Biochemist: The target is Regulator of ribonuclease activity B domain-containing protein.

Target sequence: MEFPTDDNGQILAEMHQEGVDLNKSHTLDFFILFEKQADAEKFAKVISEDDLAPATKHQKCPDTGVFEVLVSIEMVPDHQLITDMENYLESIANPLNGYGDGWGILAE

Starting minibinder sequence: GRKKFFYIARFREDGKLYVLVFVVEPLPPDALTAEEAAEKFIRNADFEPTEAEKKRVLYEVKRFYRRHPELRLGKSAVAKLKRLR

Backbone model:
Amino acid sequence: MEFPTDDNGQILAEMHQEGVDLNKSHTLDFFILFEKQADAEKFAKVISEDDLAPATKHQKCPDTGVFEVLVSIEMVPDHQLITDMENYLESIANPLNGYGDGWGILAE
Amino acid sequence: GRKKFFYIARFREDGKLYVLVFVVEPLPPDALTAEEAAEKFIRNADFEPTEAEKKRVLYEVKRFYRRHPELRLGKSAVAKLKRLR
């Protein structure tokens, strides 16, 4: 089983090593950060109306004071799909002064 | 219940790539606080984390607990911090 050598490929290799079934759908959490509440709210509204039907939540992080938008998507953790999703989310966030801050996966 | 989940989170700090791998379950009787869980990751690390890395680990655990308020690490849970590059 070969994985790309970039950051996401290395993470997928770790998931495979831990026994995660990469052919199944899992909940992926993508984290997008904003310095201003209004920008986070605009981003969350755009994403909540997306045809992919993602779940979104936003809140001020108590420790840092930045605003975090969580985008949760049920998807197969395919390298191309994850990478495309990150790029898509940043393409909407960047004009709103937002940026990606990683992703996580909840797996059975 | 008895259902357990893996959570795998990746993040960047100071140009380095990290992975947290841990097991959580619904409301375990020995649930760890975010601070206790972060200490477990630090203790289990195969490198000596800097203070910035320790702060980021705590941040990531708190982020997970906010996202999944019903899921916690138990005292004996797997909790791995890896620095990939």

Structural biologist: Every structure and every effect on binding here comes from computation, not from measurement.

Biochemist: What happens with methionine in place of the binder's Tyr7 and leucine in place of Glu13?

Structural biologist: That design is a poorer predicted binder, so the starting sequence stays. Met7, on the binder's first strand, still lies against target residues Gly104 to Leu106, but lacks the hydroxyl that bonds to the target's Asp29. That loss may matter more than the change at position 13, which makes no lasting contact either way.

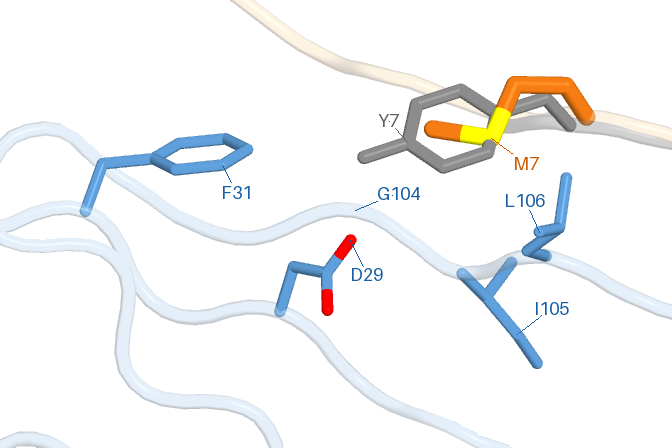
Methionine in place of Tyr7 near target Asp29 and Leu106, with the old side chain gray, the new one orange and target residues blue. In every panel, a dashed line is a polar contact in that particular model; the text counts only contacts that most of the models share.

Biochemist: And leucine in place of Arg10, with phenylalanine in place of Leu17?

Structural biologist: This is a far poorer predicted binder and is set aside. Originally, Arg10 pairs its backbone with the target's Trp103 and reaches Asn8, Ile11 and Glu86, while Leu17 rests on target Asp7. The variant cannot be placed reliably, so its contacts offer no explanation.

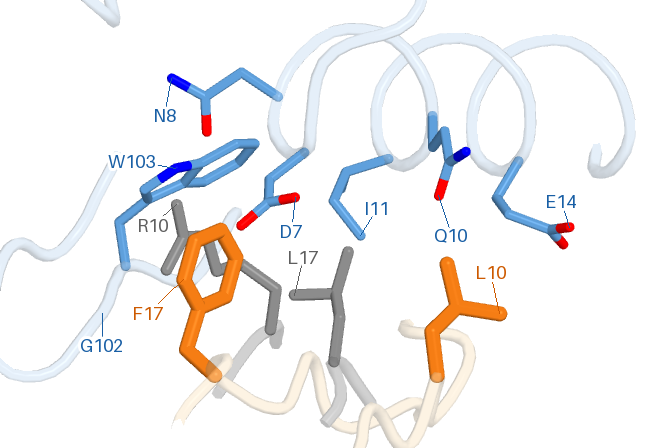
Leucine in place of Arg10 and phenylalanine in place of Leu17, overlaid on the earlier pose near target Asp7, Ile11 and Trp103.

Biochemist: What about tyrosine in place of Phe5 and glutamate in place of Leu84?

Structural biologist: Predicted binding is about the same, and neither is kept. The binder shifts, with Tyr5 meeting the target's Ile105 and Leu106 where phenylalanine covers Leu106 to Glu108. The backbone bond to target Ala107 passes from binder Phe6 to Lys4, perhaps an even trade. Position 84 loses only glancing contacts.

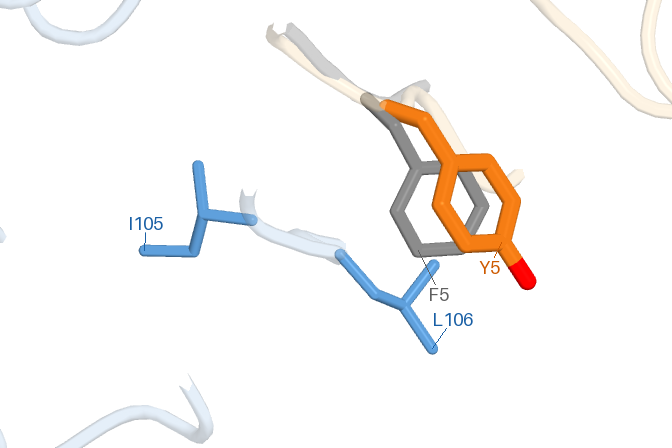
Tyrosine in place of Phe5 beside target Ile105 and Leu106, with the old binder overlaid on the new pose.

Biochemist: Asparagine in place of both Lys3 and Arg85?

Structural biologist: It is a comparable predicted binder. Asn3 trades a salt bridge with the target's Glu108 for a hydrogen bond, and residue 85 only grazes the target before and after.

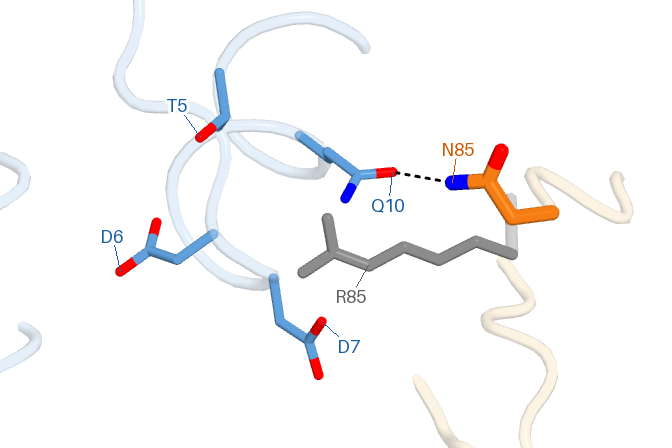
Asparagine in place of Arg85 near target Asp7 and Gln10.

Biochemist: How does methionine in place of Arg85 fare alone?

Structural biologist: The prediction hardly moves. Methionine just brushes the target's Gln10, so its hydrophobic side chain probably finds little to bury.

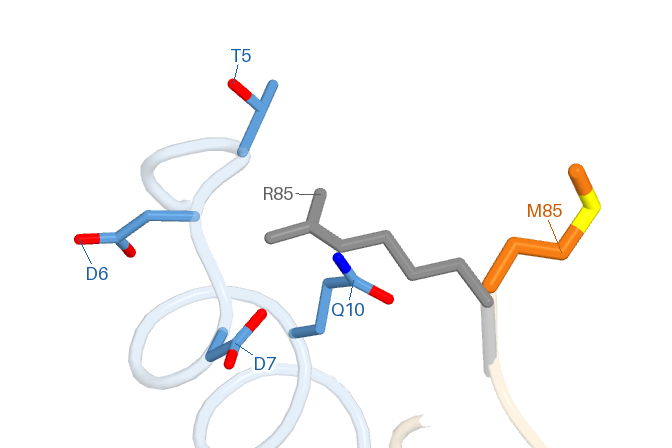
Methionine in place of Arg85 near target Asp7 and Gln10.

Biochemist: What of methionine in place of Arg63, with asparagine in place of His68?

Structural biologist: The pair makes a poorer predicted binder and is dropped. Arg63, on the binder's second helix, forms salt bridges with the target's Glu68 and Asp101, which neutral methionine cannot do. In the following binder loop, Asn68 loses histidine's hydrogen bond to target Asp29. Both replacements take partners away from acidic groups, so either could be responsible.

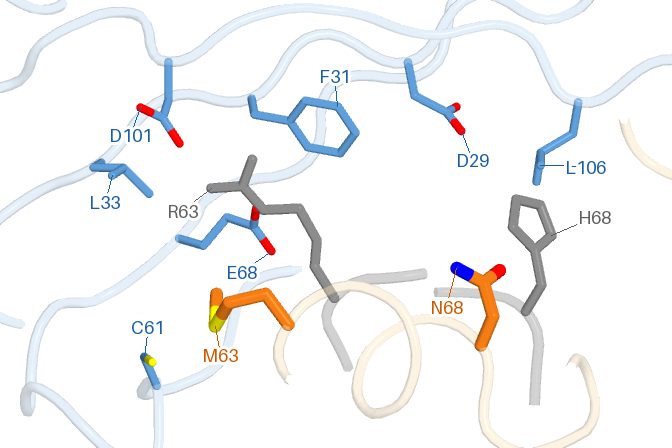
Methionine in place of Arg63 and asparagine in place of His68, near target Asp29, Glu68 and Asp101.

Biochemist: And glutamate in place of Arg85?

Structural biologist: It is neither a better nor a poorer predicted binder, leaving the start as the best design so far. Glu85 has no persistent target contact, which may be why reversing the charge is tolerated.

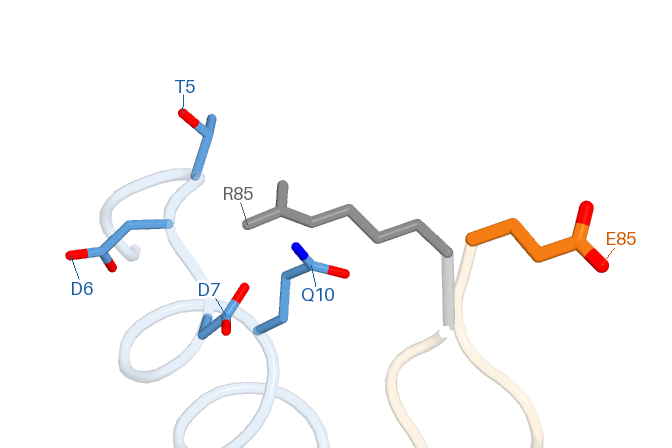
Glutamate in place of Arg85 near target Asp7 and Gln10.

Biochemist: What comes of tyrosine in place of Ala9 and phenylalanine in place of Arg67?

Structural biologist: This design is a far better predicted binder, and both replacements carry forward. Where alanine scarcely reaches the target, Tyr9 lies against its Phe31 and Gly102 to Gly104 and hydrogen bonds to the Asp101 backbone. Phe67, on the second helix, gives up arginine's links to target Asp29 and Ser72 but settles among Phe31, Lys57, His58, Gln59, Glu68 and Leu70, with a backbone hydrogen bond to Lys57. The rings plausibly bury more of the target's sheet, though this design cannot separate their contributions.

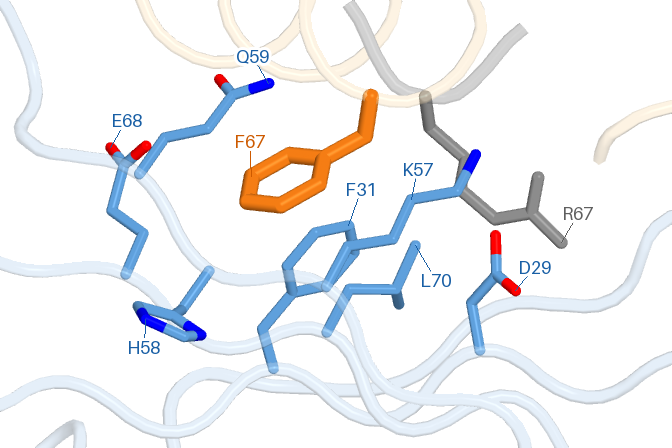
Phenylalanine in place of Arg67 among target Phe31, Lys57, Gln59 and Leu70.

Biochemist: On that design, what does phenylalanine in place of Ile8 do?

Structural biologist: Predicted binding stays level, so isoleucine remains. Both residues touch the target's Met15, Glu18 and Ile105 and pair with the Ile105 backbone. The ring also reaches target Val20, with no evident benefit.

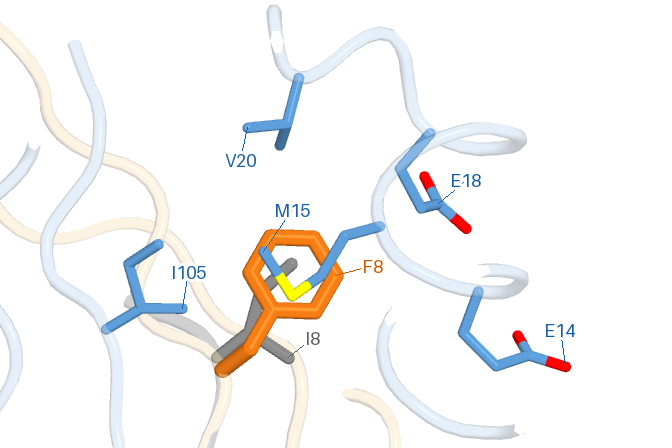
Phenylalanine in place of Ile8 near target Met15, Val20 and Ile105.

Biochemist: How about glutamine in place of Phe67 and tyrosine in place of Lys82?

Structural biologist: The result is a far poorer predicted binder, and it is discarded. Gln67 merely skims the target's Gln59 and Glu68, losing the ring's broad packing. Tyr82, on the third strand, still touches target Glu14 but lacks lysine's salt bridges to Glu14 and Glu18. I suspect the missing Phe67 ring, although the two changes come together.

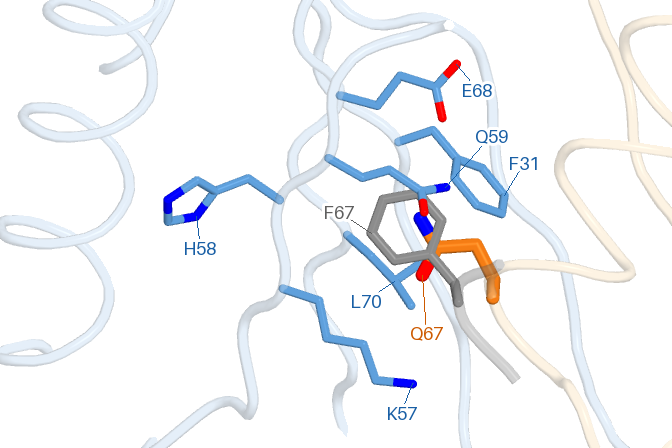
Glutamine in place of Phe67 near target Phe31, Gln59 and Glu68.

Biochemist: And tryptophan in place of Arg56, with asparagine in place of Lys82?

Structural biologist: As a predicted binder it roughly matches the best design so far, which stays. Trp56 loses the salt bridge to the target's Asp101, and Asn82 makes only a hydrogen bond to target Glu14. Lys82's bridges thus look dispensable, which points further to Phe67 in the previous design's decline.

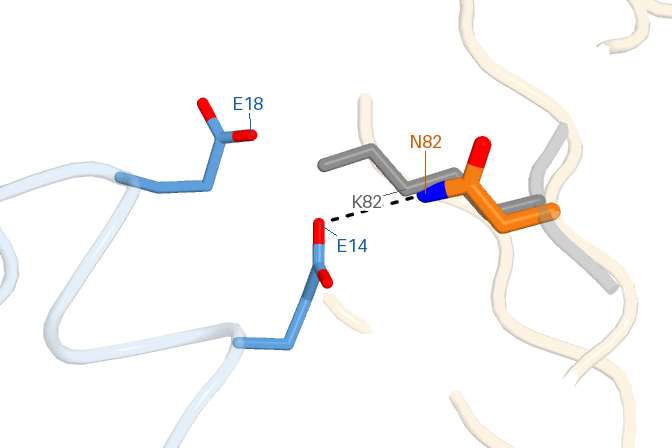
Asparagine in place of Lys82 beside target Glu14 and Glu18.

Biochemist: Glutamate in place of Lys80 and proline in place of Arg85?

Structural biologist: There is little change in predicted binding, and neither is adopted. Glu80 puts a like charge beside the target's Glu18, replacing a salt bridge, while Pro85 sheds most of arginine's contacts around target Asp7 and Gln10. Those contacts would suggest a penalty, so they don't explain the result.

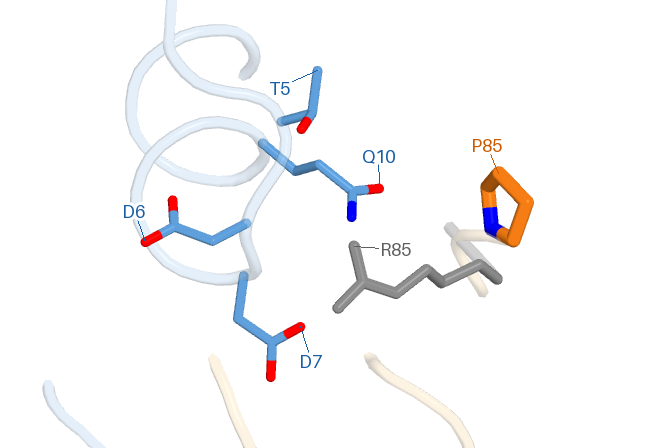
Proline in place of Arg85 near target Thr5, Asp7 and Gln10.

Biochemist: What about asparagine in place of Arg10?

Structural biologist: That gives a better predicted binder, which becomes the best design so far. Asn10 loses the salt bridge to the target's Glu86, but keeps the packing against Ile11 and Trp103 and the backbone pairing with Trp103. Its short amide side chain adds a hydrogen bond to that same backbone, which may secure the pairing between binder and target strands.

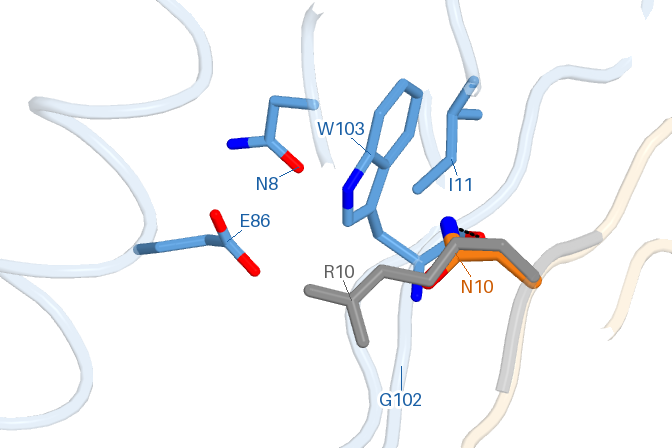
Asparagine in place of Arg10 near target Ile11, Glu86 and Trp103.

Biochemist: And asparagine in place of Ile8?

Structural biologist: It is a similar predicted binder and isn't retained. Asn8 loses contact with the target's Glu18 and packing against Ile105, yet still touches Met15 and pairs with the Ile105 backbone. That pairing may count for more than the side chain.

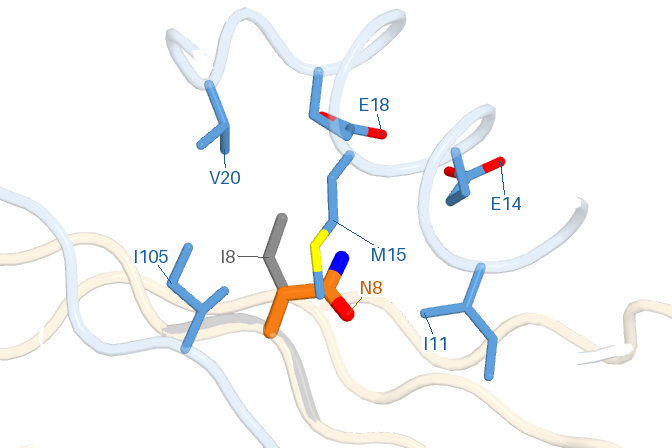
Asparagine in place of Ile8 near target Met15, Glu18 and Ile105.

Biochemist: How does tyrosine in place of the binder's His68 do?

Structural biologist: About equally in predicted binding, so histidine stays. Tyrosine preserves the hydrogen bond to the target's Asp29 and adds packing there and at Leu106. Binder Leu71 loses its own contact with Leu106, possibly offsetting any gain.

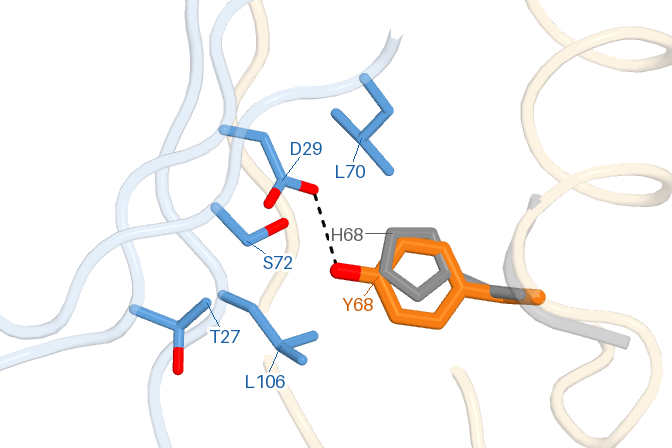
Tyrosine in place of His68 near target Asp29 and Leu106.

Biochemist: What happens with glutamine in place of Tyr9 and arginine in place of Tyr59?

Structural biologist: The design is much the same as a predicted binder and isn't carried forward. Gln9 touches only the target's Gly104, while Arg59 stays against target Cys61 but loses a hydrogen bond to Glu68. Unless arginine compensates, Tyr9's packing matters less than its extent suggests.

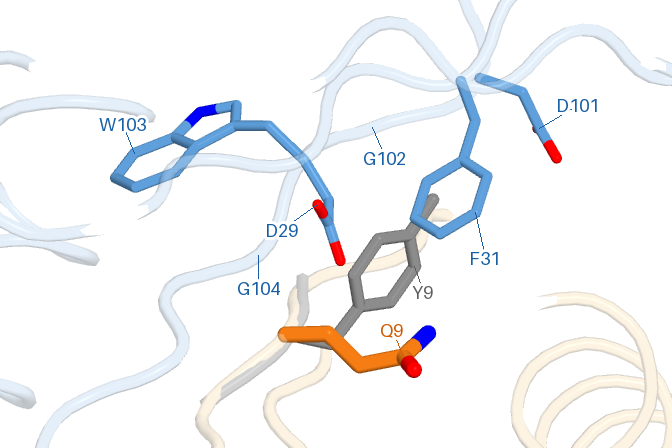
Glutamine in place of Tyr9 near target Phe31, Trp103 and Gly104.

Biochemist: Glycine in place of Phe5?

Structural biologist: Predicted binding is essentially unchanged, and Phe5 stays. Its packing along the target's Leu106 to Glu108 dwindles to a faint touch on Leu106, suggesting the ring is not essential. Meanwhile, binder Tyr9 takes over Tyr7's hydrogen bond to target Asp29.

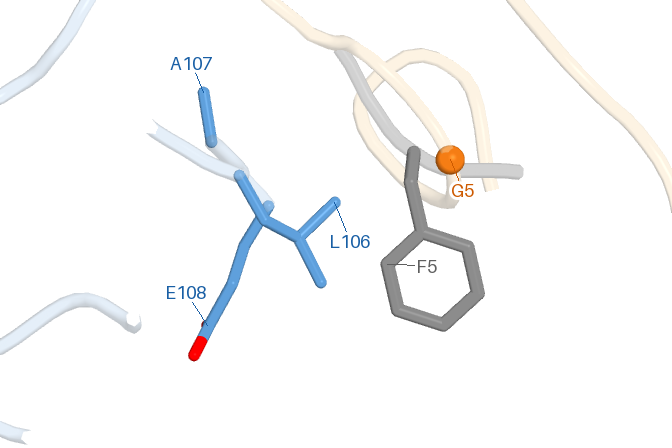
Glycine in place of Phe5 beside target Leu106, Ala107 and Glu108.

Biochemist: What of tyrosine in place of Ile8, with histidine in place of Arg85?

Structural biologist: They yield an equivalent predicted binder, and neither is kept. Tyr8 adds packing against the target's Val20 and a hydrogen bond to its backbone. His85 exchanges a salt bridge with target Asp7 for a hydrogen bond. Both positions again seem permissive.

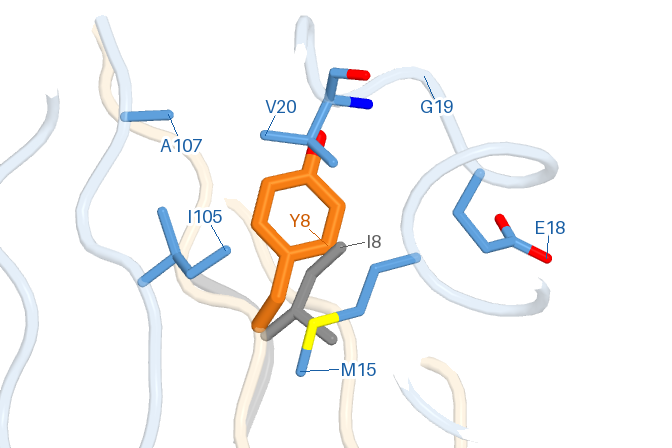
Tyrosine in place of Ile8 near target Met15, Val20 and Ile105.

Biochemist: And lysine in place of Arg56, with phenylalanine in place of Leu71?

Structural biologist: This predicted binder is on a par with the best design so far, which stands. Lys56 keeps the salt bridge to the target's Asp101, and Phe71 rests on target Leu106 as leucine does, so the chemistry is largely conserved.

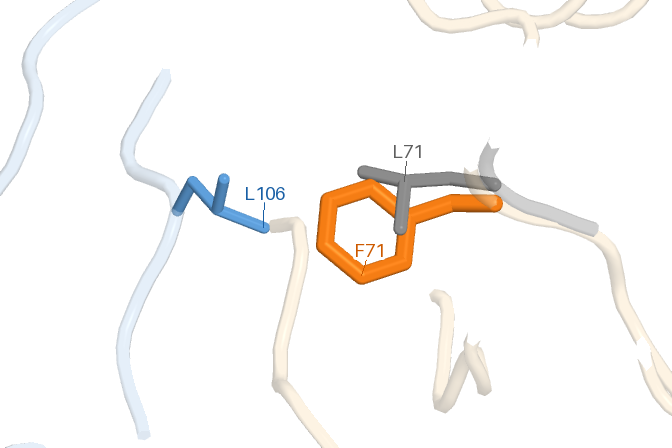
Phenylalanine in place of Leu71 beside target Leu106.

Biochemist: Which design comes out best overall?

Structural biologist: The one with tyrosine in place of Ala9, asparagine in place of Arg10 and phenylalanine in place of Arg67. It is a far better predicted binder than the start, with a confidently modelled interface.

Its sequence: GRKKFFYIYNFREDGKLYVLVFVVEPLPPDALTAEEAAEKFIRNADFEPTEAEKKRVLYEVKRFYRFHPELRLGKSAVAKLKRLR

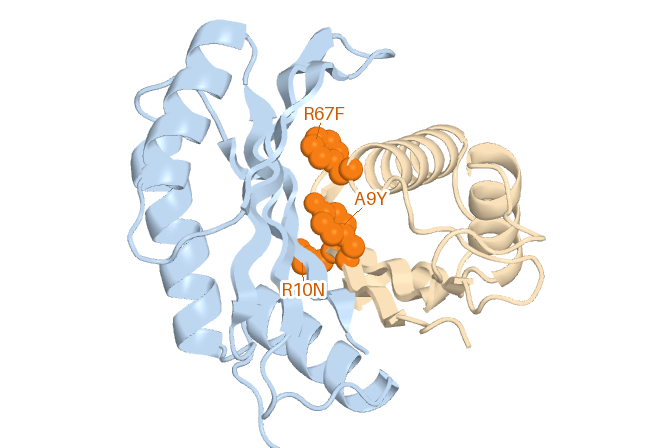
The whole final complex, with the target pale blue, the binder pale orange and side chains that differ from the start as orange spheres.

Biochemist: So what does this target want from a binder?

Structural biologist: The predictions favor a first strand that pairs with the target's backbone at Trp103, Ile105 and Ala107, and a helix that covers the sheet around target Phe31. On that helix they favor an aromatic ring at binder position 67, although Phe67 is never changed alone. On the strand, the clearest preference is for asparagine at position 10, a short side chain able to bond to the target's backbone.

They also appear to favor polar partners for the target's acidic groups: binder Tyr7 and histidine or tyrosine at 68 for target Asp29, and binder Arg63 for target Asp101. Binder positions 5, 8 and 85 tolerate varied side chains, and Tyr9 and the salt bridges from 56, 80 and 82 seem optional.

The choices to avoid, each seen only as a pair, are glutamine at 67 with tyrosine at 82, leucine at 10 with phenylalanine at 17, methionine at 63 with asparagine at 68, and methionine at 7 with leucine at 13.